The target is the Xcc1710-like domain-containing protein from Gammaproteobacteria.

Target sequence: MQLTENRPEEQYYIHSLGPDAIQVVEDRYSRSLILSPFEGVRDWPVASVDALETHHLEPILEWSPDVVLLATGRTQRFPAREIQVEMLRNNVGLEVMTLGAAARTFNVLASEERRVVAALIWEPQRGGR

Starting minibinder sequence: SLARYARLFAPFYKAVLREIEREYPGVTEADREVVEREIFEYFLGDDPSDPEVGDPLEAMRRIIERFRRYARR

The two are predicted to dock like this:
Amino acid sequence: MQLTENRPEEQYYIHSLGPDAIQVVEDRYSRSLILSPFEGVRDWPVASVDALETHHLEPILEWSPDVVLLATGRTQRFPAREIQVEMLRNNVGLEVMTLGAAARTFNVLASEERRVVAALIWEPQRGGR
Amino acid sequence: SLARYARLFAPFYKAVLREIEREYPGVTEADREVVEREIFEYFLGDDPSDPEVGDPLEAMRRIIERFRRYARR
Repeated sequence: MQLTENRPEEQYYIHSLGPDAIQVVEDRYSRSLILSPFEGVRDWPVASVDALETHHLEPILEWSPDVVLLATGRTQRFPAREIQVEMLRNNVGLEVMTLGAAARTFNVLASEERRVVAALIWEPQRGGR
Repeated sequence: SLARYARLFAPFYKAVLREIEREYPGVTEADREVVEREIFEYFLGDDPSDPEVGDPLEAMRRIIERFRRYARR
């Protein structure tokens, strides 16, 4: 069908962010991933922002983003300064936020046909833990 | 900072402002600051209890609703 496919049906988008999974289009994930509106989903072996190193940026940069939304879990934390320096060297805008913020922001930027990648460090929501 | 996030959301901000200007001619600089704060709060504020992520039109609608409440004061 070609009549309506210029909309989210032809793009990857975040449908929901629940306590135990993030749903991208029709698929659910309970692990860290990187996401592009046109390149899709790729596993991303980063369990926490403390474990994030510059070599983890390589698959993100392969997608040639203008902006990267780094979701550091359910709360905002800051990556090591070397991460920010590496993004700057590659002329990539880096925005650090929570998973929820990244989900809402990603869908808007993708709808504006921006070259955005969401780099999502997964963290389940476990209530007052 | 707000300034950095304002650049991130510039096209979305302009679309929201255009809709507001249709309903409220003569938008002031104070009104623009309110719109910027509402965008910041909507996208970067606390996670909502509802797990569904709204599409861009829903985001715009919710921000305009918040502006309407401000404007009635």

Every structure and binding outcome here is a computed prediction, and none has been measured.

When Glu52→Leu is modeled in a binder loop, the complex with the target is destabilized. The glutamate only brushes target His15 and Ser16, whereas leucine rests against Ser16, Leu17, Ala103 and Arg104. However, two backbone hydrogen bonds disappear, from binder Pro51 to target Leu17 and from binder Val53 to target His15, along with Val53's packing against His15. The new contact probably does not repay the lost backbone pairing. The starting design remains the parent, the best so far, on which the next change is made.

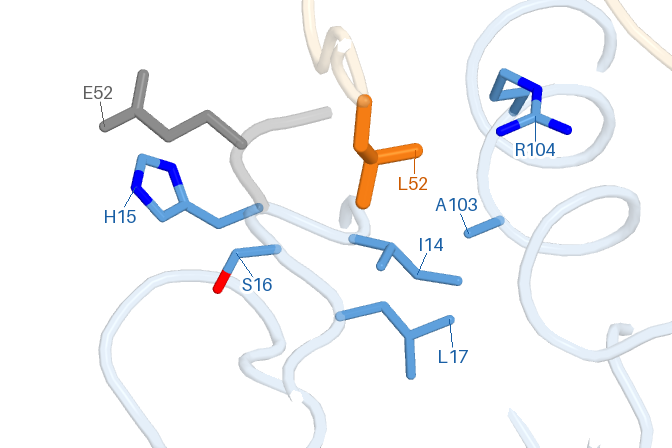
Glu52→Leu, with the old binder laid onto the new pose, the old side chain gray, the new one orange, and target Ile14 to Leu17, Ala103 and Arg104 blue. Here and below, any dashes link polar atoms that lie close in one sampled model; the discussion ignores those that don't recur across predictions.

Relative to the parent, Arg4→Val in the first helix makes a poorer predicted binder. Arginine forms a salt bridge with target Glu95, lies against it, and hydrogen-bonds to the backbone of target Leu94. The short, uncharged valine hardly reaches Glu95. The same two loop hydrogen bonds also vanish, so the cost may not be local.

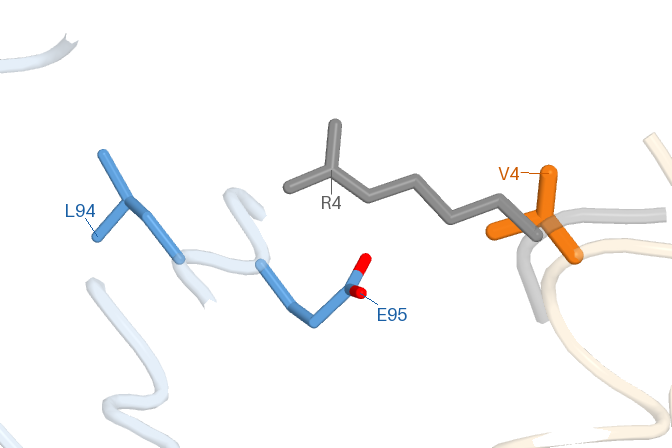
Arg4→Val beside target Leu94 and Glu95.

In the Phe9→Asn design, predicted binding is far weaker than in the parent. Phenylalanine extends from the first helix to rest on target Thr105. With asparagine, the binder cannot be placed reliably, so there are no new contacts to read. A smaller, polar amide is probably a poor substitute for a ring that can cover threonine's methyl group.

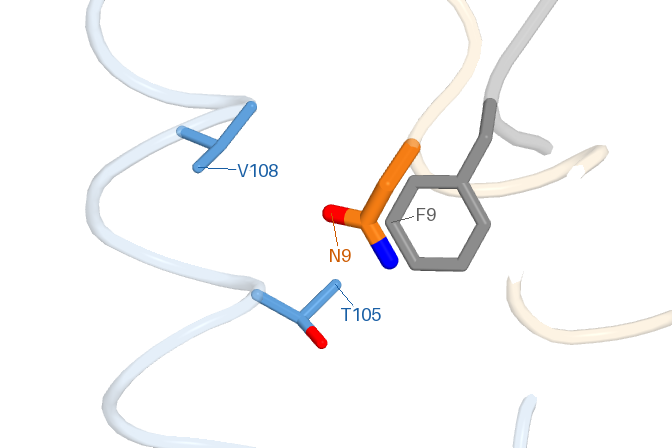
Phe9→Asn with target Thr105 and Val108.

The change Leu2→Phe is made in the first helix, and the predicted outcome is an improvement. Neither side chain keeps a steady contact with the target, so the contacts do not explain the gain. Binder Arg4 even loses its bonds to target Leu94 and Glu95, which suggests that they are dispensable. This design becomes the parent.

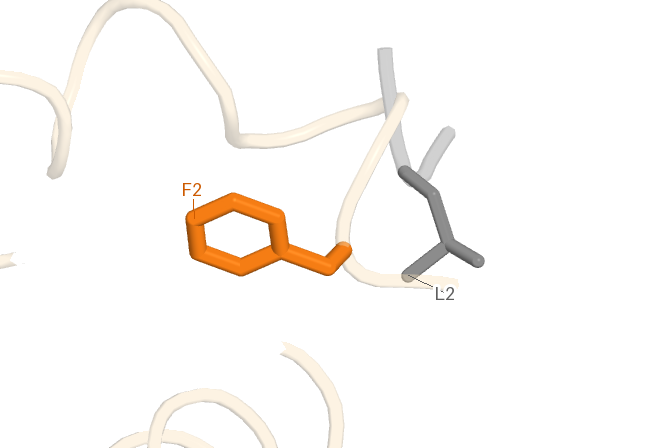
Leu2→Phe, with no target residue near enough to draw.

Modeled again, now alongside Phe2, Glu52→Leu destabilizes the complex. This time it merely exchanges a light touch on target His15 and Ser16 for one on Arg104. Binder Pro51 and Val53 again lose their backbone bonds, and binder Asp47 loses its salt bridge to target Arg104. The repeated loss suggests that leucine here disturbs the loop's alignment.

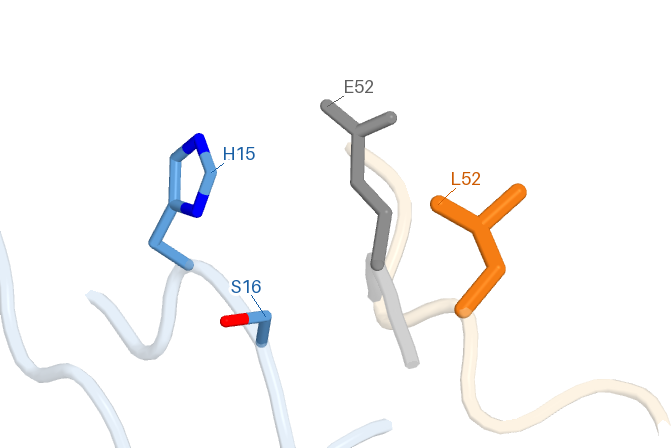
Glu52→Leu near target His15 and Ser16.

Compared with the parent, Phe43→Leu in the second helix is predicted to make a poorer binder. The ring spans target Arg104, Thr105 and Val108. Leucine retains the backbone hydrogen bond and packing with Arg104 but misses the other two, so being hydrophobic seems insufficient without the ring's reach. The Asp47 salt bridge also goes, as does binder Leu8's contact with target Thr105.

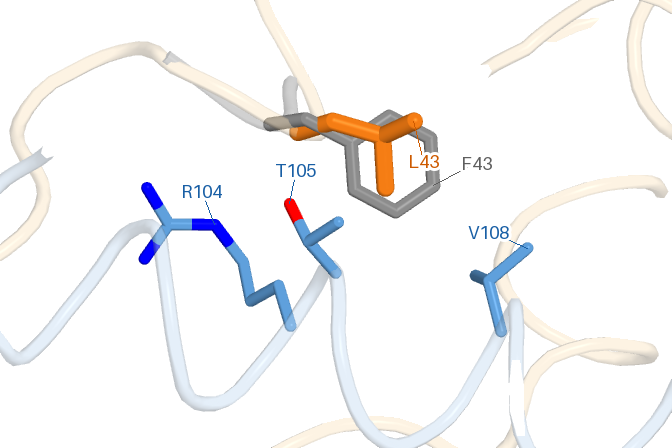
Phe43→Leu with target Arg104, Thr105 and Val108.

With Tyr5→Trp in the first helix, the computed hold on the target is much weaker. In this parent, tyrosine only grazes target Glu95 and Val96, and tryptophan instead grazes Met97 and Thr105. Binder Arg4 regains its salt bridge, but binder Gly45 loses its backbone hydrogen bond to target Arg104. The larger ring may nudge the binder without finding a snug site of its own.

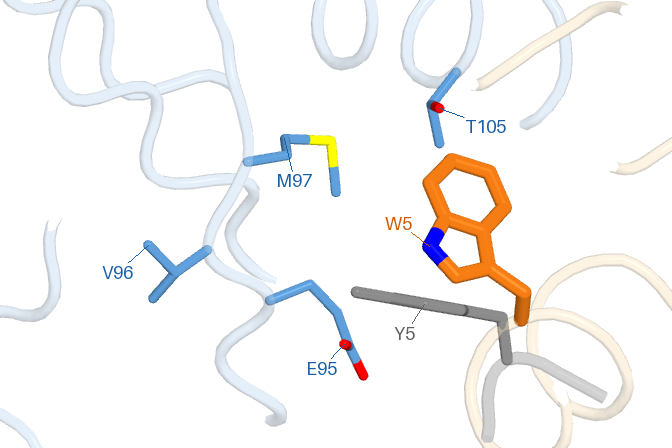
Tyr5→Trp among target Glu95, Val96, Met97 and Thr105.

Further along that helix comes Phe12→Val, and predicted binding declines sharply. Valine still meets target Val108, but the position's backbone hydrogen bond to target Glu112 is gone. Binder Gly45 and Asp47 both release target Arg104 and binder Leu8 leaves Thr105, although the Arg4 salt bridge returns. A small, β-branched residue probably supports both the helix and its seating less well.

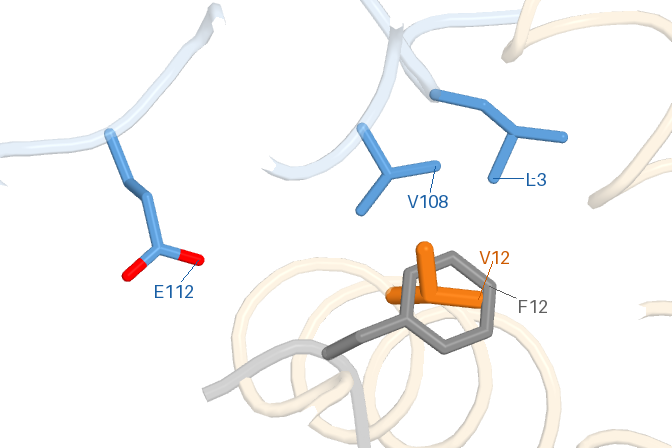
Phe12→Val with target Leu3, Val108 and Glu112.

When Val53→Phe is modeled in the loop, the complex is greatly destabilized. Valine fits against target His15, Ser16, Ala103 and Arg104 while pairing its backbone with His15. Phenylalanine reaches target Leu17 but gives up both interactions with His15. The bonds from binder Gly45 and Asp47 to Arg104 are lost too, as is Leu8's contact with Thr105. The ring appears too bulky to let the loop lie properly along the target strand.

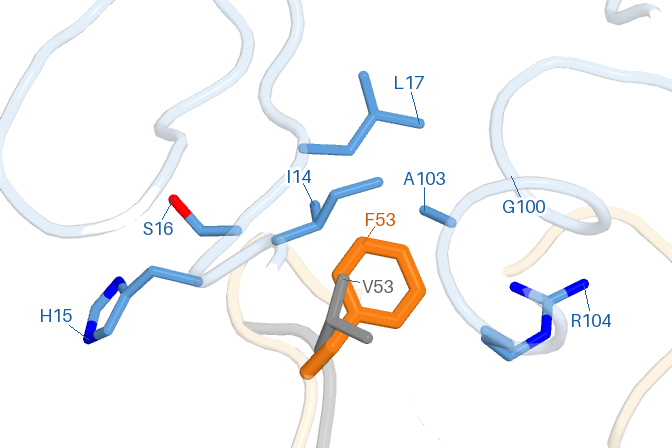
Val53→Phe with target Ile14 to Leu17, Gly100, Ala103 and Arg104.

Relative to the parent, Leu44→Asp in the second helix makes a far poorer predicted binder. Leucine skims target Ala101 and Arg104, and aspartate skims only Ala101. Binder Arg4, Arg7 and Val53 gain contacts with target Val96, Glu95 and Ile14, respectively, while the Asp47 salt bridge and Leu8's contact with Thr105 disappear. The added charge forms no salt bridge with the nearby arginine, and may be costly to shield from water.

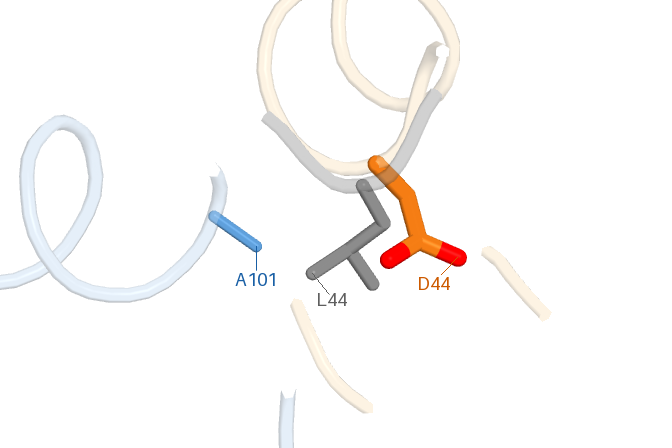
Leu44→Asp beside target Ala101.

In the Pro11→Tyr design, binding is expected to be much weaker than in the parent. Proline sits in the first helix against target Glu112, and the tyrosine version has no trustworthy placement. Proline's compact ring, or the shape it imposes on the helix, may suit this spot in a way a large aromatic cannot.

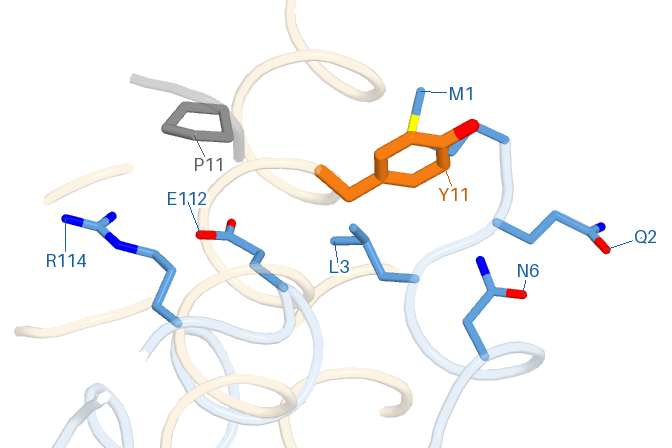
Pro11→Tyr laid onto the parent's pose, with target residues including Leu3, Glu112 and Arg114.

The loop receives the change Gly45→Ser, and the computed outcome is a decline. The backbone hydrogen bond to target Arg104 survives, but binder Asp47 loses its salt bridge to that residue. Glycine allows backbone angles that other residues resist, which may help position the aspartate.

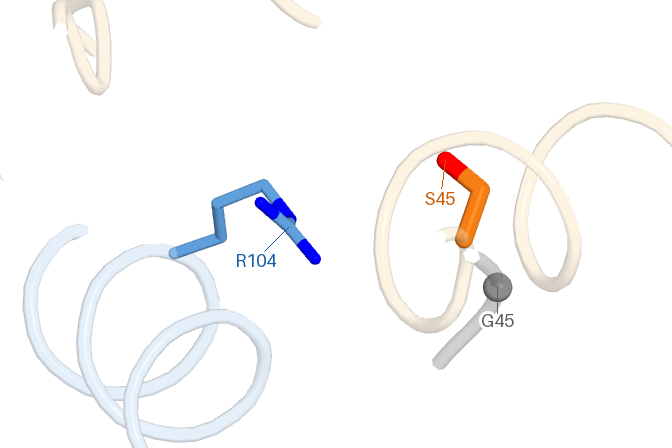
Gly45→Ser beside target Arg104.

Modeling Phe43→Ala strongly destabilizes the complex. A methyl group replaces the ring that covers target Arg104, Thr105 and Val108, and no dependable binding arrangement emerges. The order of phenylalanine, then leucine, then alanine suggests that this position needs a broad nonpolar surface.

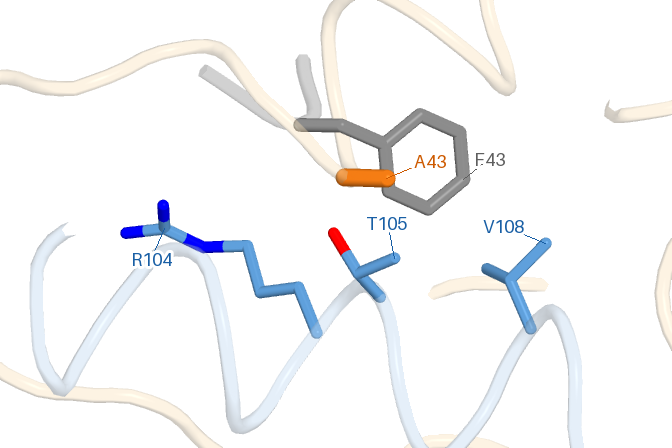
Phe43→Ala with target Arg104, Thr105 and Val108.

Against the parent, Tyr5→Pro gives a poorer predicted binder. Tyrosine's light contacts with target Glu95 and Val96 disappear, and the binder shifts. Its Gly54 gains hydrogen bonds to target Ala103 and Asn107, but its Leu8, Asp47 and Pro51 lose their links to Thr105, Arg104 and Leu17, respectively. Proline lacks a backbone amide hydrogen and may distort the helix here, though it costs less than bulky tryptophan.

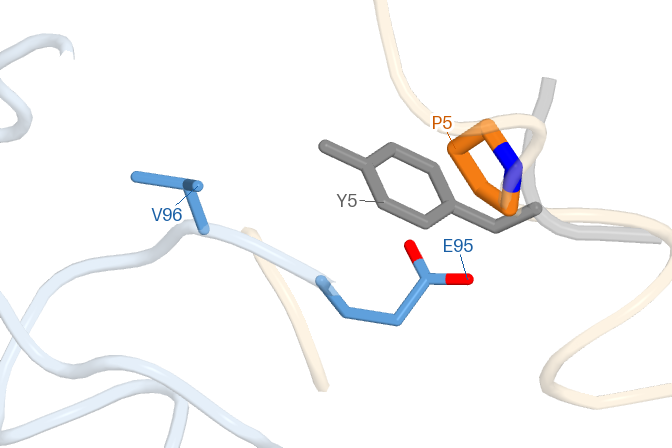
Tyr5→Pro near target Glu95 and Val96.

In the Pro56→Ala design, predicted binding is far stronger than in the parent. Proline, in the third helix, touches target Leu3, Val108 and Ser111, and alanine keeps only Val108. Nearby, binder Val53 gains contact with target Ile14, and the backbone of binder Gly54 hydrogen-bonds to target Asn107. The smaller, less constrained residue may let the loop settle more closely. Binder Leu8 leaves Thr105 here too, so that loss alone is unlikely to explain the earlier declines. This design becomes the parent.

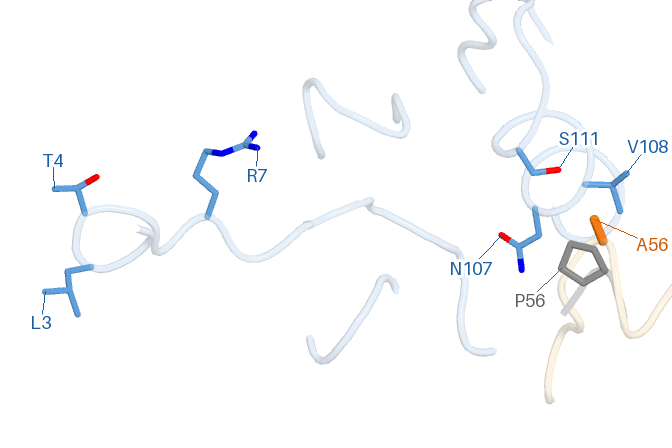
Pro56→Ala with target Leu3, Thr4, Arg7, Asn107, Val108 and Ser111.

The change Leu8→Asn is made in the first helix, and predicted binding falls steeply. Leucine nestles against target Glu95 and Leu109, with a backbone hydrogen bond to target Arg114. With asparagine, the binder's position is uncertain. A polar amide probably cannot replace that hydrophobic packing.

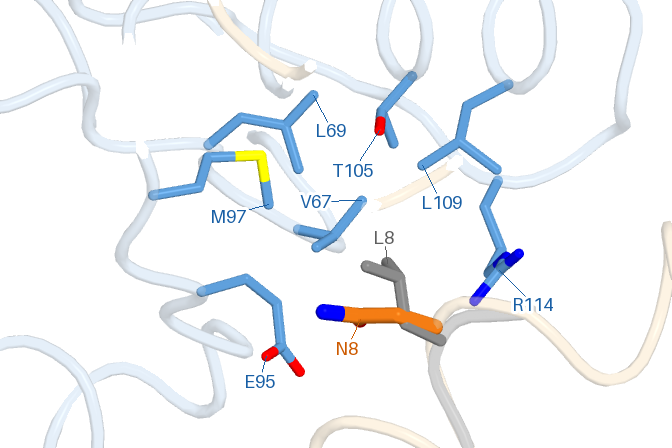
Leu8→Asn laid onto the parent's pose, with target residues including Glu95, Met97, Leu109 and Arg114.

Relative to the parent, Arg7→Leu in the same helix makes a much poorer predicted binder. Arginine only brushes target Arg114, yet the leucine version has no reliable placement. The contacts do not explain so large an effect.

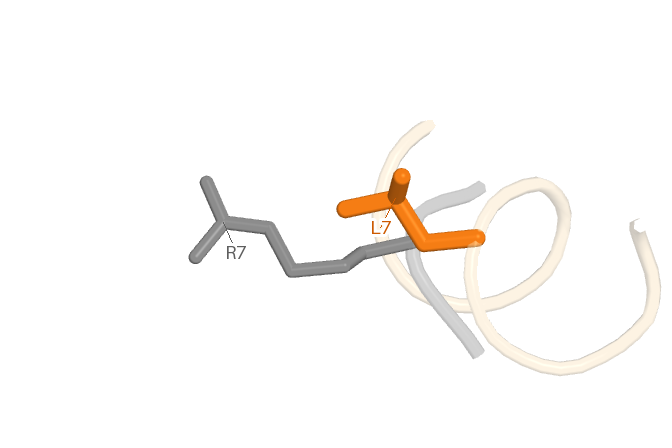
Binder Arg7→Leu, with no target residue near enough to draw.

The best design overall carries Leu2→Phe and Pro56→Ala. It is predicted to bind far better than the starting design, and its interface is modeled with confidence.

Final sequence: SFARYARLFAPFYKAVLREIEREYPGVTEADREVVEREIFEYFLGDDPSDPEVGDALEAMRRIIERFRRYARR

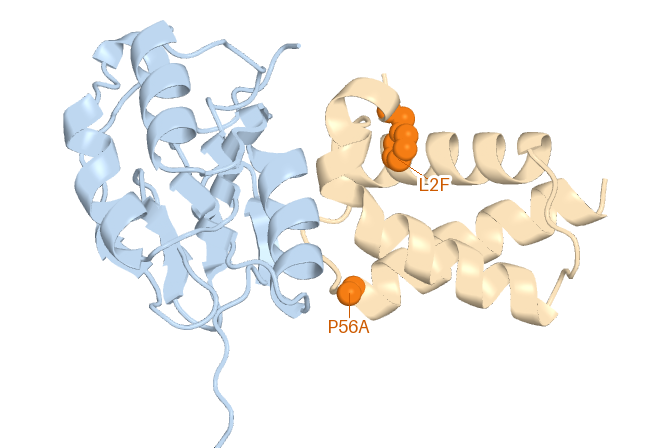
The whole final complex, with the target pale blue, the binder pale orange, and binder Phe2 and Ala56 as orange spheres.

The predictions favor a binder that covers the target helix from Arg104 to Leu109 with nonpolar side chains: leucine at binder position 8 and phenylalanines at 9, 12 and 43. They also favor surrounding target Arg104 with backbone hydrogen bonds from binder Tyr42, Phe43 and Gly45 and a salt bridge from Asp47. Binder Pro51 and a compact Val53 pair their backbones with the target strand at Leu17 and His15, while a small Ala56 appears to help Gly54 reach target Asn107. Binder Pro11 and Tyr5 are best retained, as are Phe2, Arg4 and Arg7, despite little direct contact from those three.

The predictions disfavor shrinking the nonpolar anchors or making them polar, adding bulk at binder positions 5, 11, 45 or 53, and placing proline at 5, aspartate at 44 or leucine at 52. In these models, extra side-chain contact is a poor trade when it costs the loop its backbone pairing.